Scientist: Which surface of the target does this binder cover?

Colleague: A continuous patch built from strands, the loops beside them and an acidic helix. The target is a phospholipid-binding protein of the PBP family, and the binder is a nanobody. No lab measurement stands behind any of this: the structures are computed, and each effect is called from how a structure prediction model scores the interface.

Scientist: Here are the two sequences we start from, each numbered sequentially along its own chain.
Target: MASMTLTSPAFQPNEKIPPRYTCDGDNINPPLHIHDVPLGTRSLALIVDDPDAPKGTWTHWIVWNINPRTPEIAENTVPRESYAGKNTWHRNSYGGPCPPSGTHHYFFKLYALDTVPELAGNASREQLEEAMEGHVVATAELVGLYGRA
Starting nanobody: QVQLVESGGGLVQTGGSLRLSCAASGRTSSIYAMGWFRQAPGKEREFVSSIYMSGGYTFYANSVKGRFTISRDNAKNTVYLQMNSLKAEDTAVYYCAALKSLLFDFKKAERYDYWGQGTQVTVSS

Predicted starting complex, target first:
């Protein structure tokens, strides 16, 4: 049975994220491909985080109001008409993997919503999660690894 | 509709080991992740370790990395916490918890949907 999936042409699930998309390279978001979004979805949201971070889960990117028919998010791109909110560095942008030690898991989490969140463009992850609560109709995840040598 | 039952707590000397178990029953196919939290007297409940039910990814609080290992037995719907090299600061009530949803930060206790009764771990010198 087909269900929503999230993939990247730059790395396979559980593979190392290329340095280009990390603090050791250009520090830009990787390209992402979106498949099998449920019919009736009103918008998509994306949360990228690192649950292995020493000070607690570190949010690298949040994006909402992504068109449900969007087939891909190109590298170094916030989709047209979507918003990027505050990450844990308090920036409205993608921040790439930069683990202080060891190899960390980086979760790219995609949410299909039956609503369109009405949030300011500088909204926090907590504000986004509050707006999504009760409205998520499907999820997908892509996990990449990164460790600095 | 998920019940969690912990076991394996007790008294142990510094440097010793204990293995905690958490047996899940009921509608276990709806569980996304299971984990362990602990609460020492006068302190807030804190994250210890978790495991994704799909994919088997594991996570640890910094204070326990290298000493504690979380694992699961799918056939028994049971999650284990192997605690080695125990220290006095590990003394706490240990709670098993289960999470139904990917949506939220799984290290935050308030996001967990099901909780066990807790099992006491006491580390003495």
């Amino acid at each position: 049975m087909a269900s929503m999936t999230l993939t990247s042409p730059a790395f396979q699930p559980n593979e190392k994220i290329p340095p280009r998309y990390t603090c050791d390279g250009d520090n830009i978001n990787p390209p992402l491909h979106i498949h099998d979004v449920p019919l009736g979805t009103r918008s998509l949201a994306l949360i990228v985080d690192d649950p292995d971070a020493p000070k607690g889960t570190w949010t690298h990117w949040i994006v909402w109001n992504i068109n449900p028919r969007t087939p891909e998010i190109a590298e170094n791109t916030v989709p047209r008409e979507s918003y990027a909110g505050k990450n844990t560095w308090h920036r409205n942008s993608y921040g790439g993997p930069c683990p202080p030690s060891g190899t960390h898991h980086y979760f790219f989490k995609l949410y299909a919503l039956d609503t369109v969140p009405e949030l300011a463009g500088n909204a926090s992850r907590e504000q986004l999660e509050e707006a999504m609560e009760g409205h998520v109709v499907a999820t997908a995840e892509l996990v990449g690894l990164y460790g600095r040598a | 509709q998920v019940q969690l039952v912990e076991s394996g707590g007790g008294l142990v000397q510094t440097g010793g080991s204990l293995r905690l178990s958490c047996a899940a029953s009921g509608r276990t196919s709806s569980i996304y992740a299971m984990g362990w939290f602990r609460q020492a007297p006068g302190k807030e409940r804190e994250f210890v370790s978790s495991i994704y039910m799909s994919g088997g990814y594991t996570f640890y609080a910094n204070s326990v990395k290298g000493r504690f290992t979380i694992s699961r037995d799918n056939a028994k719907n049971t999650v284990y916490l192997q605690m080695n090299s125990l220290k006095a600061e590990d003394t706490a009530v240990y709670y098993c918890a289960a999470l139904k949803s990917l949506l939220f930060d799984f290290k935050k206790a308030e996001r967990y949907d099901y909780w066990g009764q807790g099992t006491q771990v006491t580390v003495s010198s």

Colleague: In the starting model, the nanobody's CDR2 lies on the strands and nearby loops. Y57 hydrogen-bonds to target N14 and packs on target H105, F107 and V143, while F59 packs on target P51, D52, H105 and F107. CDR3 reaches the loop at target P51 and T57, the strand residue Y111, and the helix, where K108 and R111 form salt bridges with target E126 and E129. This is the current lead.

Scientist: Take the mutant with Y57→F and F59→L in CDR2 and D105→E in CDR3. How does it do?

Colleague: It is a poorer predicted binder, so the current lead stays. Y57 and F59 are the CDR2 anchors I just described, and D105 hydrogen-bonds to target T57. The model finds no reliable placement for the mutant, so its new contacts can't be read. One likely factor is that phenylalanine has no hydroxyl to hydrogen-bond with target N14, but the three mutations aren't separated.

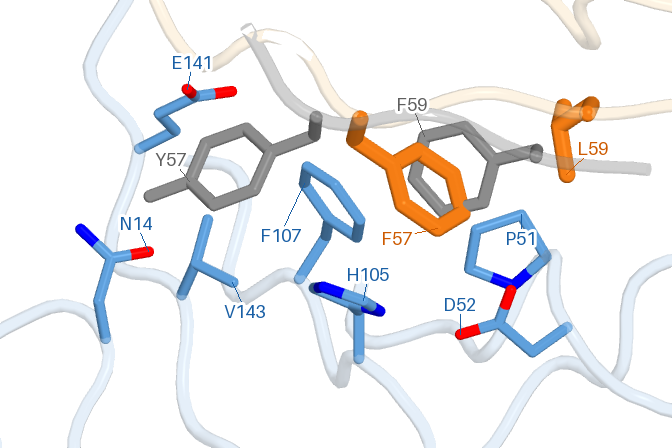
Close-up of Y57→F and F59→L, old side chains gray and new ones orange, with target N14, P51, D52, H105, F107, E141 and V143 in blue. In every panel, a dashed line is a polar contact in that particular model; the discussion ignores those that don't recur across predictions.

Scientist: Next, Y52→R in CDR2, with L102→P and K107→P in CDR3?

Colleague: Predicted binding is weaker, and nothing is carried forward. In the lead, Y52 packs on target F107, L102 packs on target K109 and T139, and the K107 side chain hydrogen-bonds to the backbone of target P51. None of the replacements has a dependable position. Proline at 107 has no amine to make that hydrogen bond, which may contribute.

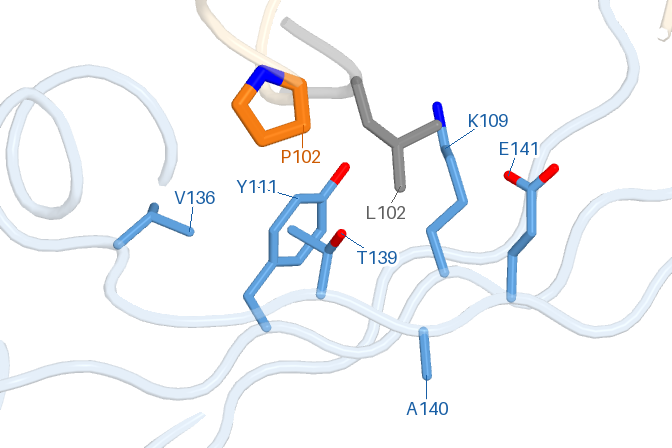
Close-up of L102→P, with target K109, Y111, V136, T139, A140 and E141 in blue.

Scientist: And Y57→F again, this time with L103→V in CDR3?

Colleague: This mutant is also a poorer predicted binder than the lead. L103 packs on target Y111, and Y57 has its hydrogen bond and its packing on the strands. The pose is too uncertain to show what F57 or V103 does instead. The missing hydroxyl at 57 is again a plausible cause, though V103 could share the blame.

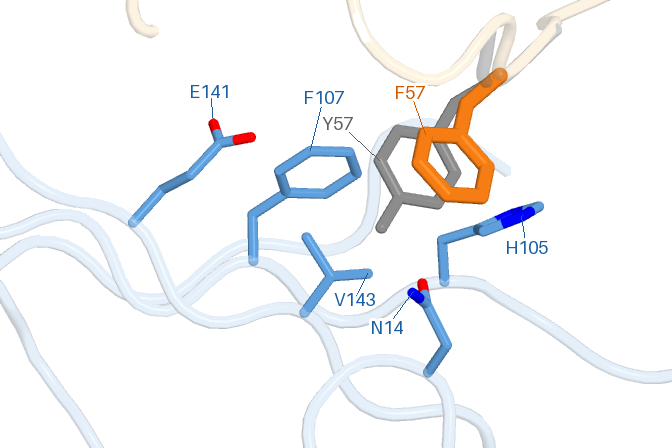
Y57→F laid onto the earlier design's pose, with target N14, H105, F107, E141 and V143 in blue.

Scientist: What about F59→H in CDR2 with K108→N in CDR3?

Colleague: The prediction gets worse, and the lead is unchanged. F59 spreads over target P51, D52, H105 and F107, and K108 pairs with target E126 on the helix. Neither new side chain is placed with confidence. Asparagine is neutral, so it can't replace the salt bridge, and that probably costs something. How much H59 adds is unknown.

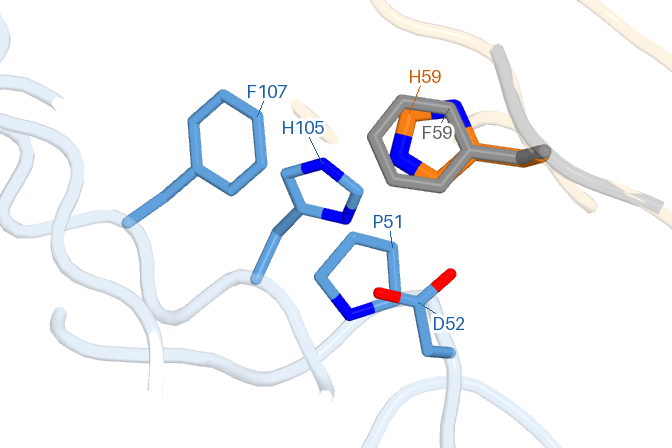
F59→H laid onto the earlier design's pose, with target P51, D52, H105 and F107 in blue.

Scientist: Now Y52→R and K107→P, leaving L102 alone?

Colleague: Predicted binding is weaker here too. Keeping L102 therefore doesn't rescue this pair. Y52 gives up its packing on target F107 and K107 its bond to the P51 backbone, with no trustworthy contacts to take their place. Arginine puts a positive charge near target K109, which may be repelled, but the two mutations still can't be told apart.

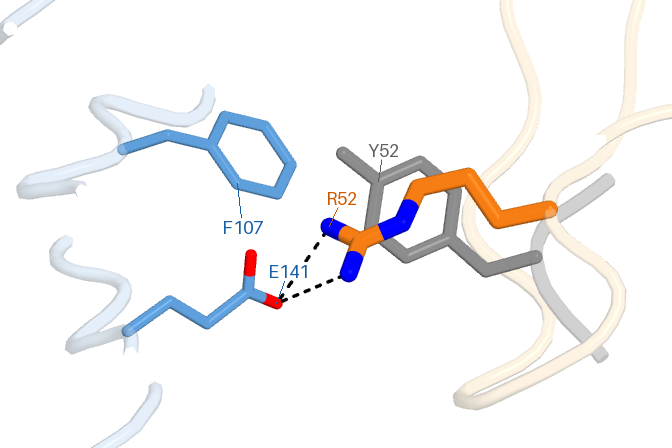
Close-up of Y52→R, with target F107 and E141 in blue.

Scientist: Two CDR3 mutations next: L103→M and F106→W?

Colleague: A poorer predicted binder, so both are dropped. Both replacements stay hydrophobic. L103 sits on target Y111 and F106 on target P51, but the mutant's own contacts are unresolved. Tryptophan is bulkier than phenylalanine and may fit less well beside P51. That is a guess, since M103 changes at the same time.

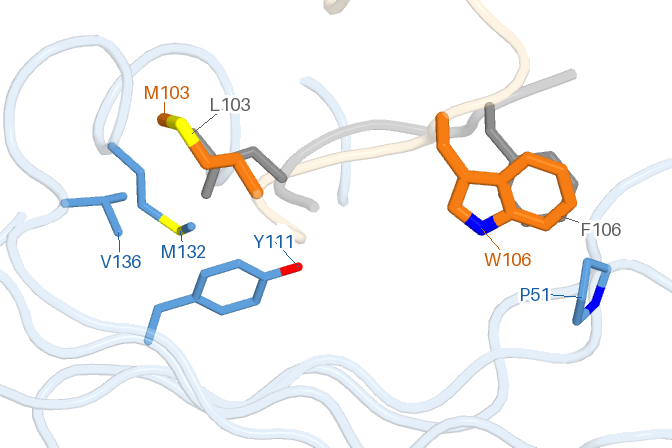
Close-up of L103→M and F106→W, with target P51, Y111, M132 and V136 in blue.

Scientist: And D105→G with K107→G?

Colleague: This one loses to the lead as well. D105 hydrogen-bonds to target T57 and packs on it, and K107 holds the P51 backbone and packs there. Glycine has no side chain to do either job, which probably explains at least part of the loss. No confident pose emerges, and the two positions can't be ranked.

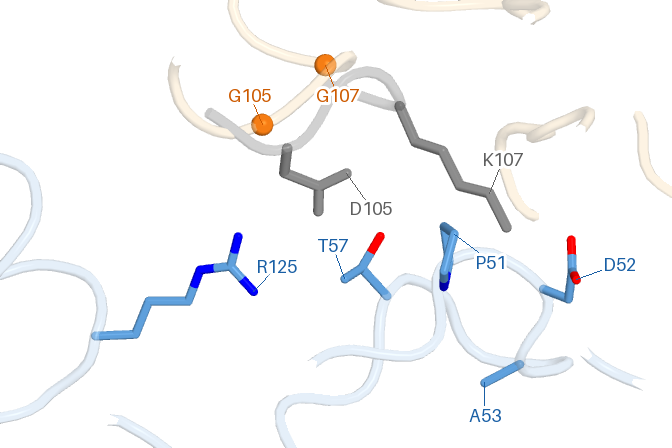
Close-up of D105→G and K107→G, with target P51, D52, A53, T57 and R125 in blue.

Scientist: Y32→F in CDR1, together with D105→Q in CDR3?

Colleague: Predicted binding is weaker than the lead's. Y32 hydrogen-bonds to target E141, and D105 to target T57. Phenylalanine has no hydroxyl, so the E141 bond can't form, a reasonable partial explanation. Q105 is still polar but longer and uncharged, and the model doesn't show whether it reaches T57.

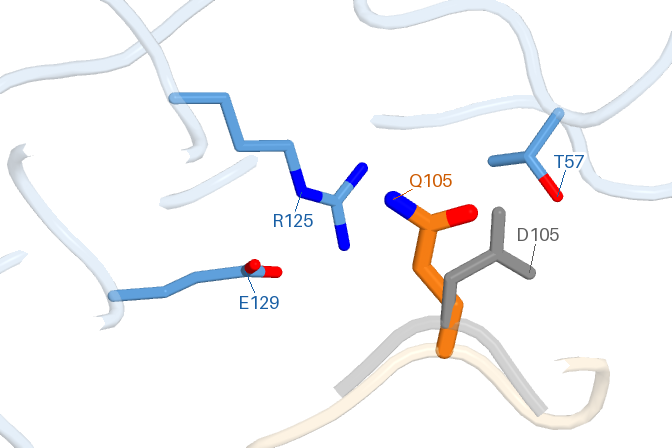
Close-up of D105→Q, with target T57, R125 and E129 in blue.

Scientist: Three at once: Y57→H in CDR2, F104→G and F106→L in CDR3?

Colleague: The mutant is a poorer predicted binder, and the lead holds. F104 packs on target E129, F106 on target P51, and Y57 on the strands and N14. Where the new residues settle is unclear. G104 has no side chain to pack with, so that contact is probably lost, but H57 and L106 may matter as much.

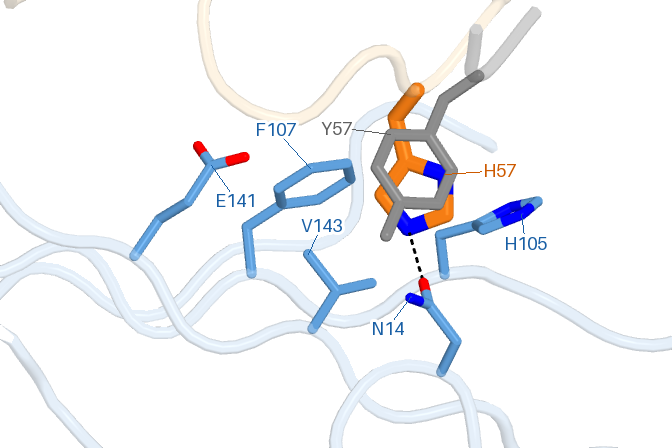
Close-up of Y57→H, with target N14, H105, F107, E141 and V143 in blue.

Scientist: L103→R with K107→T?

Colleague: Worse than the lead by prediction. L103 is a greasy contact for target Y111, and K107 reaches the P51 backbone. Arginine is charged and a poor stand-in for leucine's hydrophobic packing, which may be part of the problem. T107 can't be cleared or blamed, because the interface isn't reliably modelled.

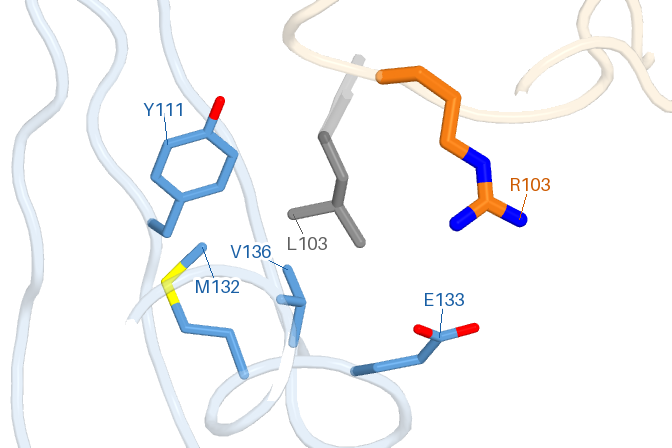
L103→R laid onto the earlier design's pose, with target Y111, M132, E133 and V136 in blue.

Scientist: Y57→P with L103→D?

Colleague: Again the predicted binding is weaker, and the starting design is still the lead. Proline has neither the aromatic ring nor the hydroxyl that Y57 uses on target N14, H105, F107 and V143, so losing that anchor is a likely factor. D103 also swaps a hydrophobic side chain for a charged one beside target Y111. No clear pose separates the two.

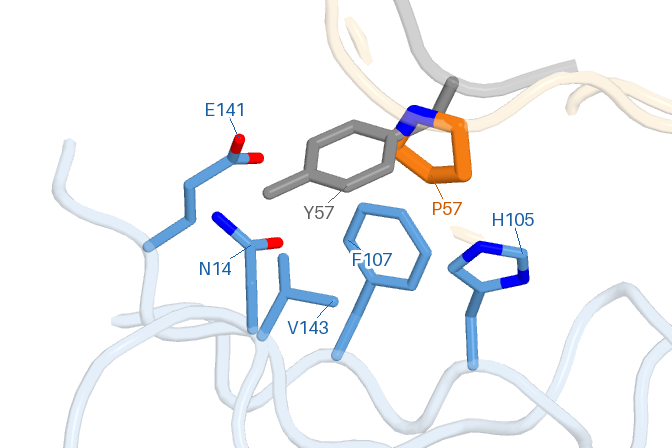
Y57→P laid onto the earlier design's pose, with target N14, H105, F107, E141 and V143 in blue.

Scientist: L102→P comes back, now with R111→K, both in CDR3?

Colleague: This is a better predicted binder and becomes the current lead, carrying P102 and K111. P102 still packs on target T139, gives up target K109, and makes a hydrogen bond from its backbone to target Y111. K111 loses the salt bridge with target E129 and finds no steady partner. N62 also lets go of target P54. Meanwhile the unchanged L103 now packs on target E129 and E133 too, and that wider packing may be what outweighs the losses.

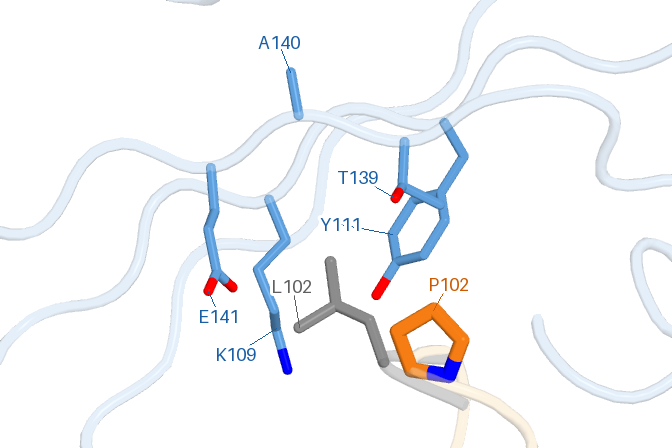
Close-up of L102→P, with target K109, Y111, T139, A140 and E141 in blue.

Scientist: On that new lead, L103→V and K107→N?

Colleague: Predicted binding is much weaker, so neither is kept. In this lead L103 packs on target Y111, E129, M132 and E133, and K107 hydrogen-bonds to the P51 backbone. Valine is a little smaller and asparagine is still polar, so these contacts don't explain so large a drop. The mutant's pose is too uncertain to help.

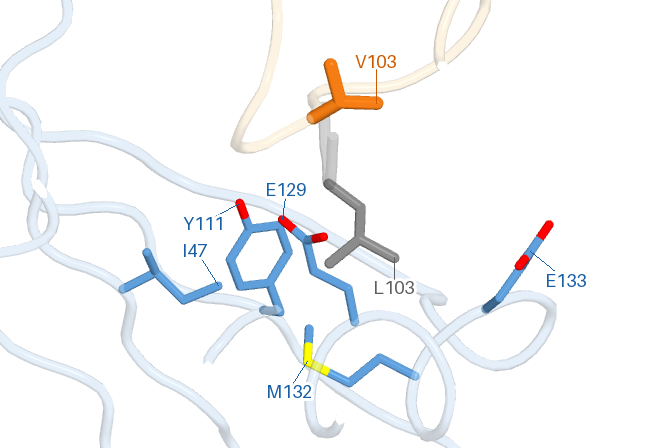
L103→V laid onto the earlier design's pose, with target I47, Y111, E129, M132 and E133 in blue.

Scientist: K107→N again, but with F106→I and L103 left as it is?

Colleague: This mutant is a far better predicted binder, and I106 and N107 join P102 and K111 in the lead. N107 keeps the hydrogen bond to the P51 backbone and adds one to target T57. I106 drops the packing on P51 and has no steady contact. Elsewhere, Y52 gains a hydrogen bond to target K109, and K65, in the framework, one to the backbone of target D52. The extra polar contacts plausibly help, but the gain belongs to the pair.

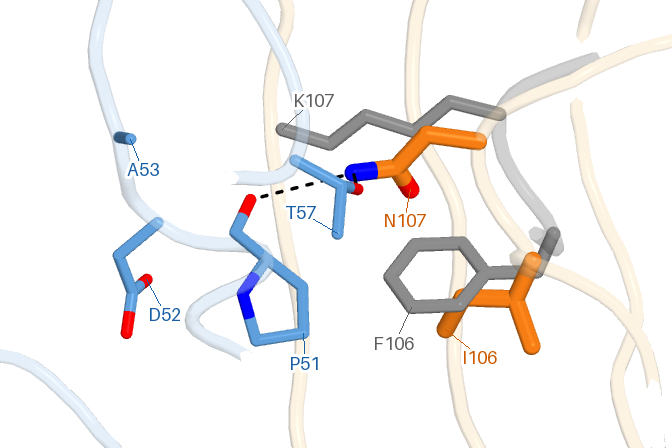
Close-up of K107→N and F106→I, with target P51, D52, A53 and T57 in blue.

Scientist: Then L103→V with A109→P and D113→N, all in CDR3?

Colleague: It is a better predicted binder again, and all three are carried forward. V103 keeps target Y111, M132 and E133 but loses E129. Positions 109 and 113 have no steady target contact before or after. S101 gains a hydrogen bond to target E133, and K111 now forms a salt bridge with target E130. That new charge pairing may contribute, though no single mutation can be credited.

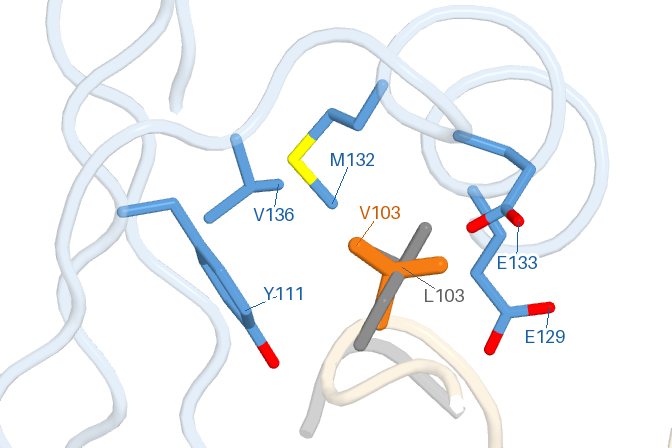
Close-up of L103→V, with target Y111, E129, M132, E133 and V136 in blue.

Scientist: So which design finishes on top?

Colleague: That last mutant. It is a far better predicted binder than the starting design, and its modelled interface is confident. It carries L102→P, L103→V, F106→I, K107→N, A109→P, R111→K and D113→N.
Final nanobody: QVQLVESGGGLVQTGGSLRLSCAASGRTSSIYAMGWFRQAPGKEREFVSSIYMSGGYTFYANSVKGRFTISRDNAKNTVYLQMNSLKAEDTAVYYCAALKSPVFDINKPEKYNYWGQGTQVTVSS

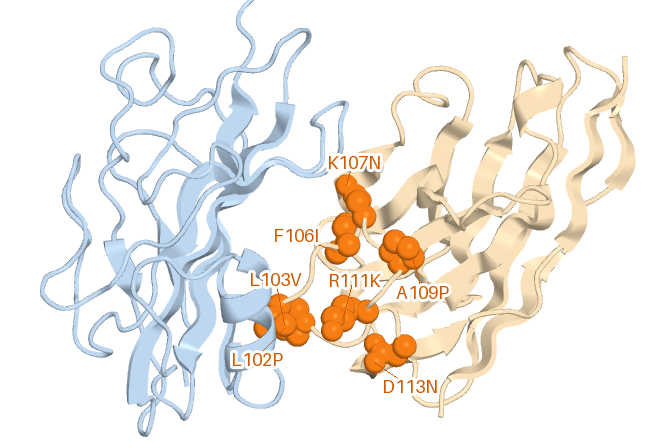
The whole final complex, target pale blue and nanobody pale orange, with the side chains that differ from the start as orange spheres.

Scientist: What does this target want from a binder?

Colleague: On the strands, the predictions favor aromatic side chains in CDR2. Y57 combines a hydrogen bond to target N14 with packing on H105, F107 and V143; F, H and P there all appear in weaker mutants. F59 covers target P51, D52 and F107, and L and H fare no better. Y52 packs on F107 and bonds to K109, so arginine looks like one to avoid. All of these were tried in company, so the evidence is suggestive.

Scientist: And at the loop?

Colleague: Small polar side chains that can hydrogen-bond. D105 holds target T57, and E, G and Q all sit in losing combinations. N107 reaches both T57 and the P51 backbone, yet it also appears in one much weaker mutant, so its neighbors matter. P, G and T at 107 are never in a winner. Position 106 seems not to need a contact: isoleucine works there without one.

Scientist: What about the helix side?

Colleague: Positive charge suits its acidic residues: K108 pairs with E126 and K111 with E130. Between helix and strand, position 103 favors a modest hydrophobic residue. Leucine and valine both appear in leads, although valine also appears in losers, while the charged R and D appear only in losers. P102 likewise succeeds in one setting and fails in another. So the predictions favor keeping the aromatic anchors, the loop hydrogen bonds and the positive charges, and judging CDR3 mutations in combination.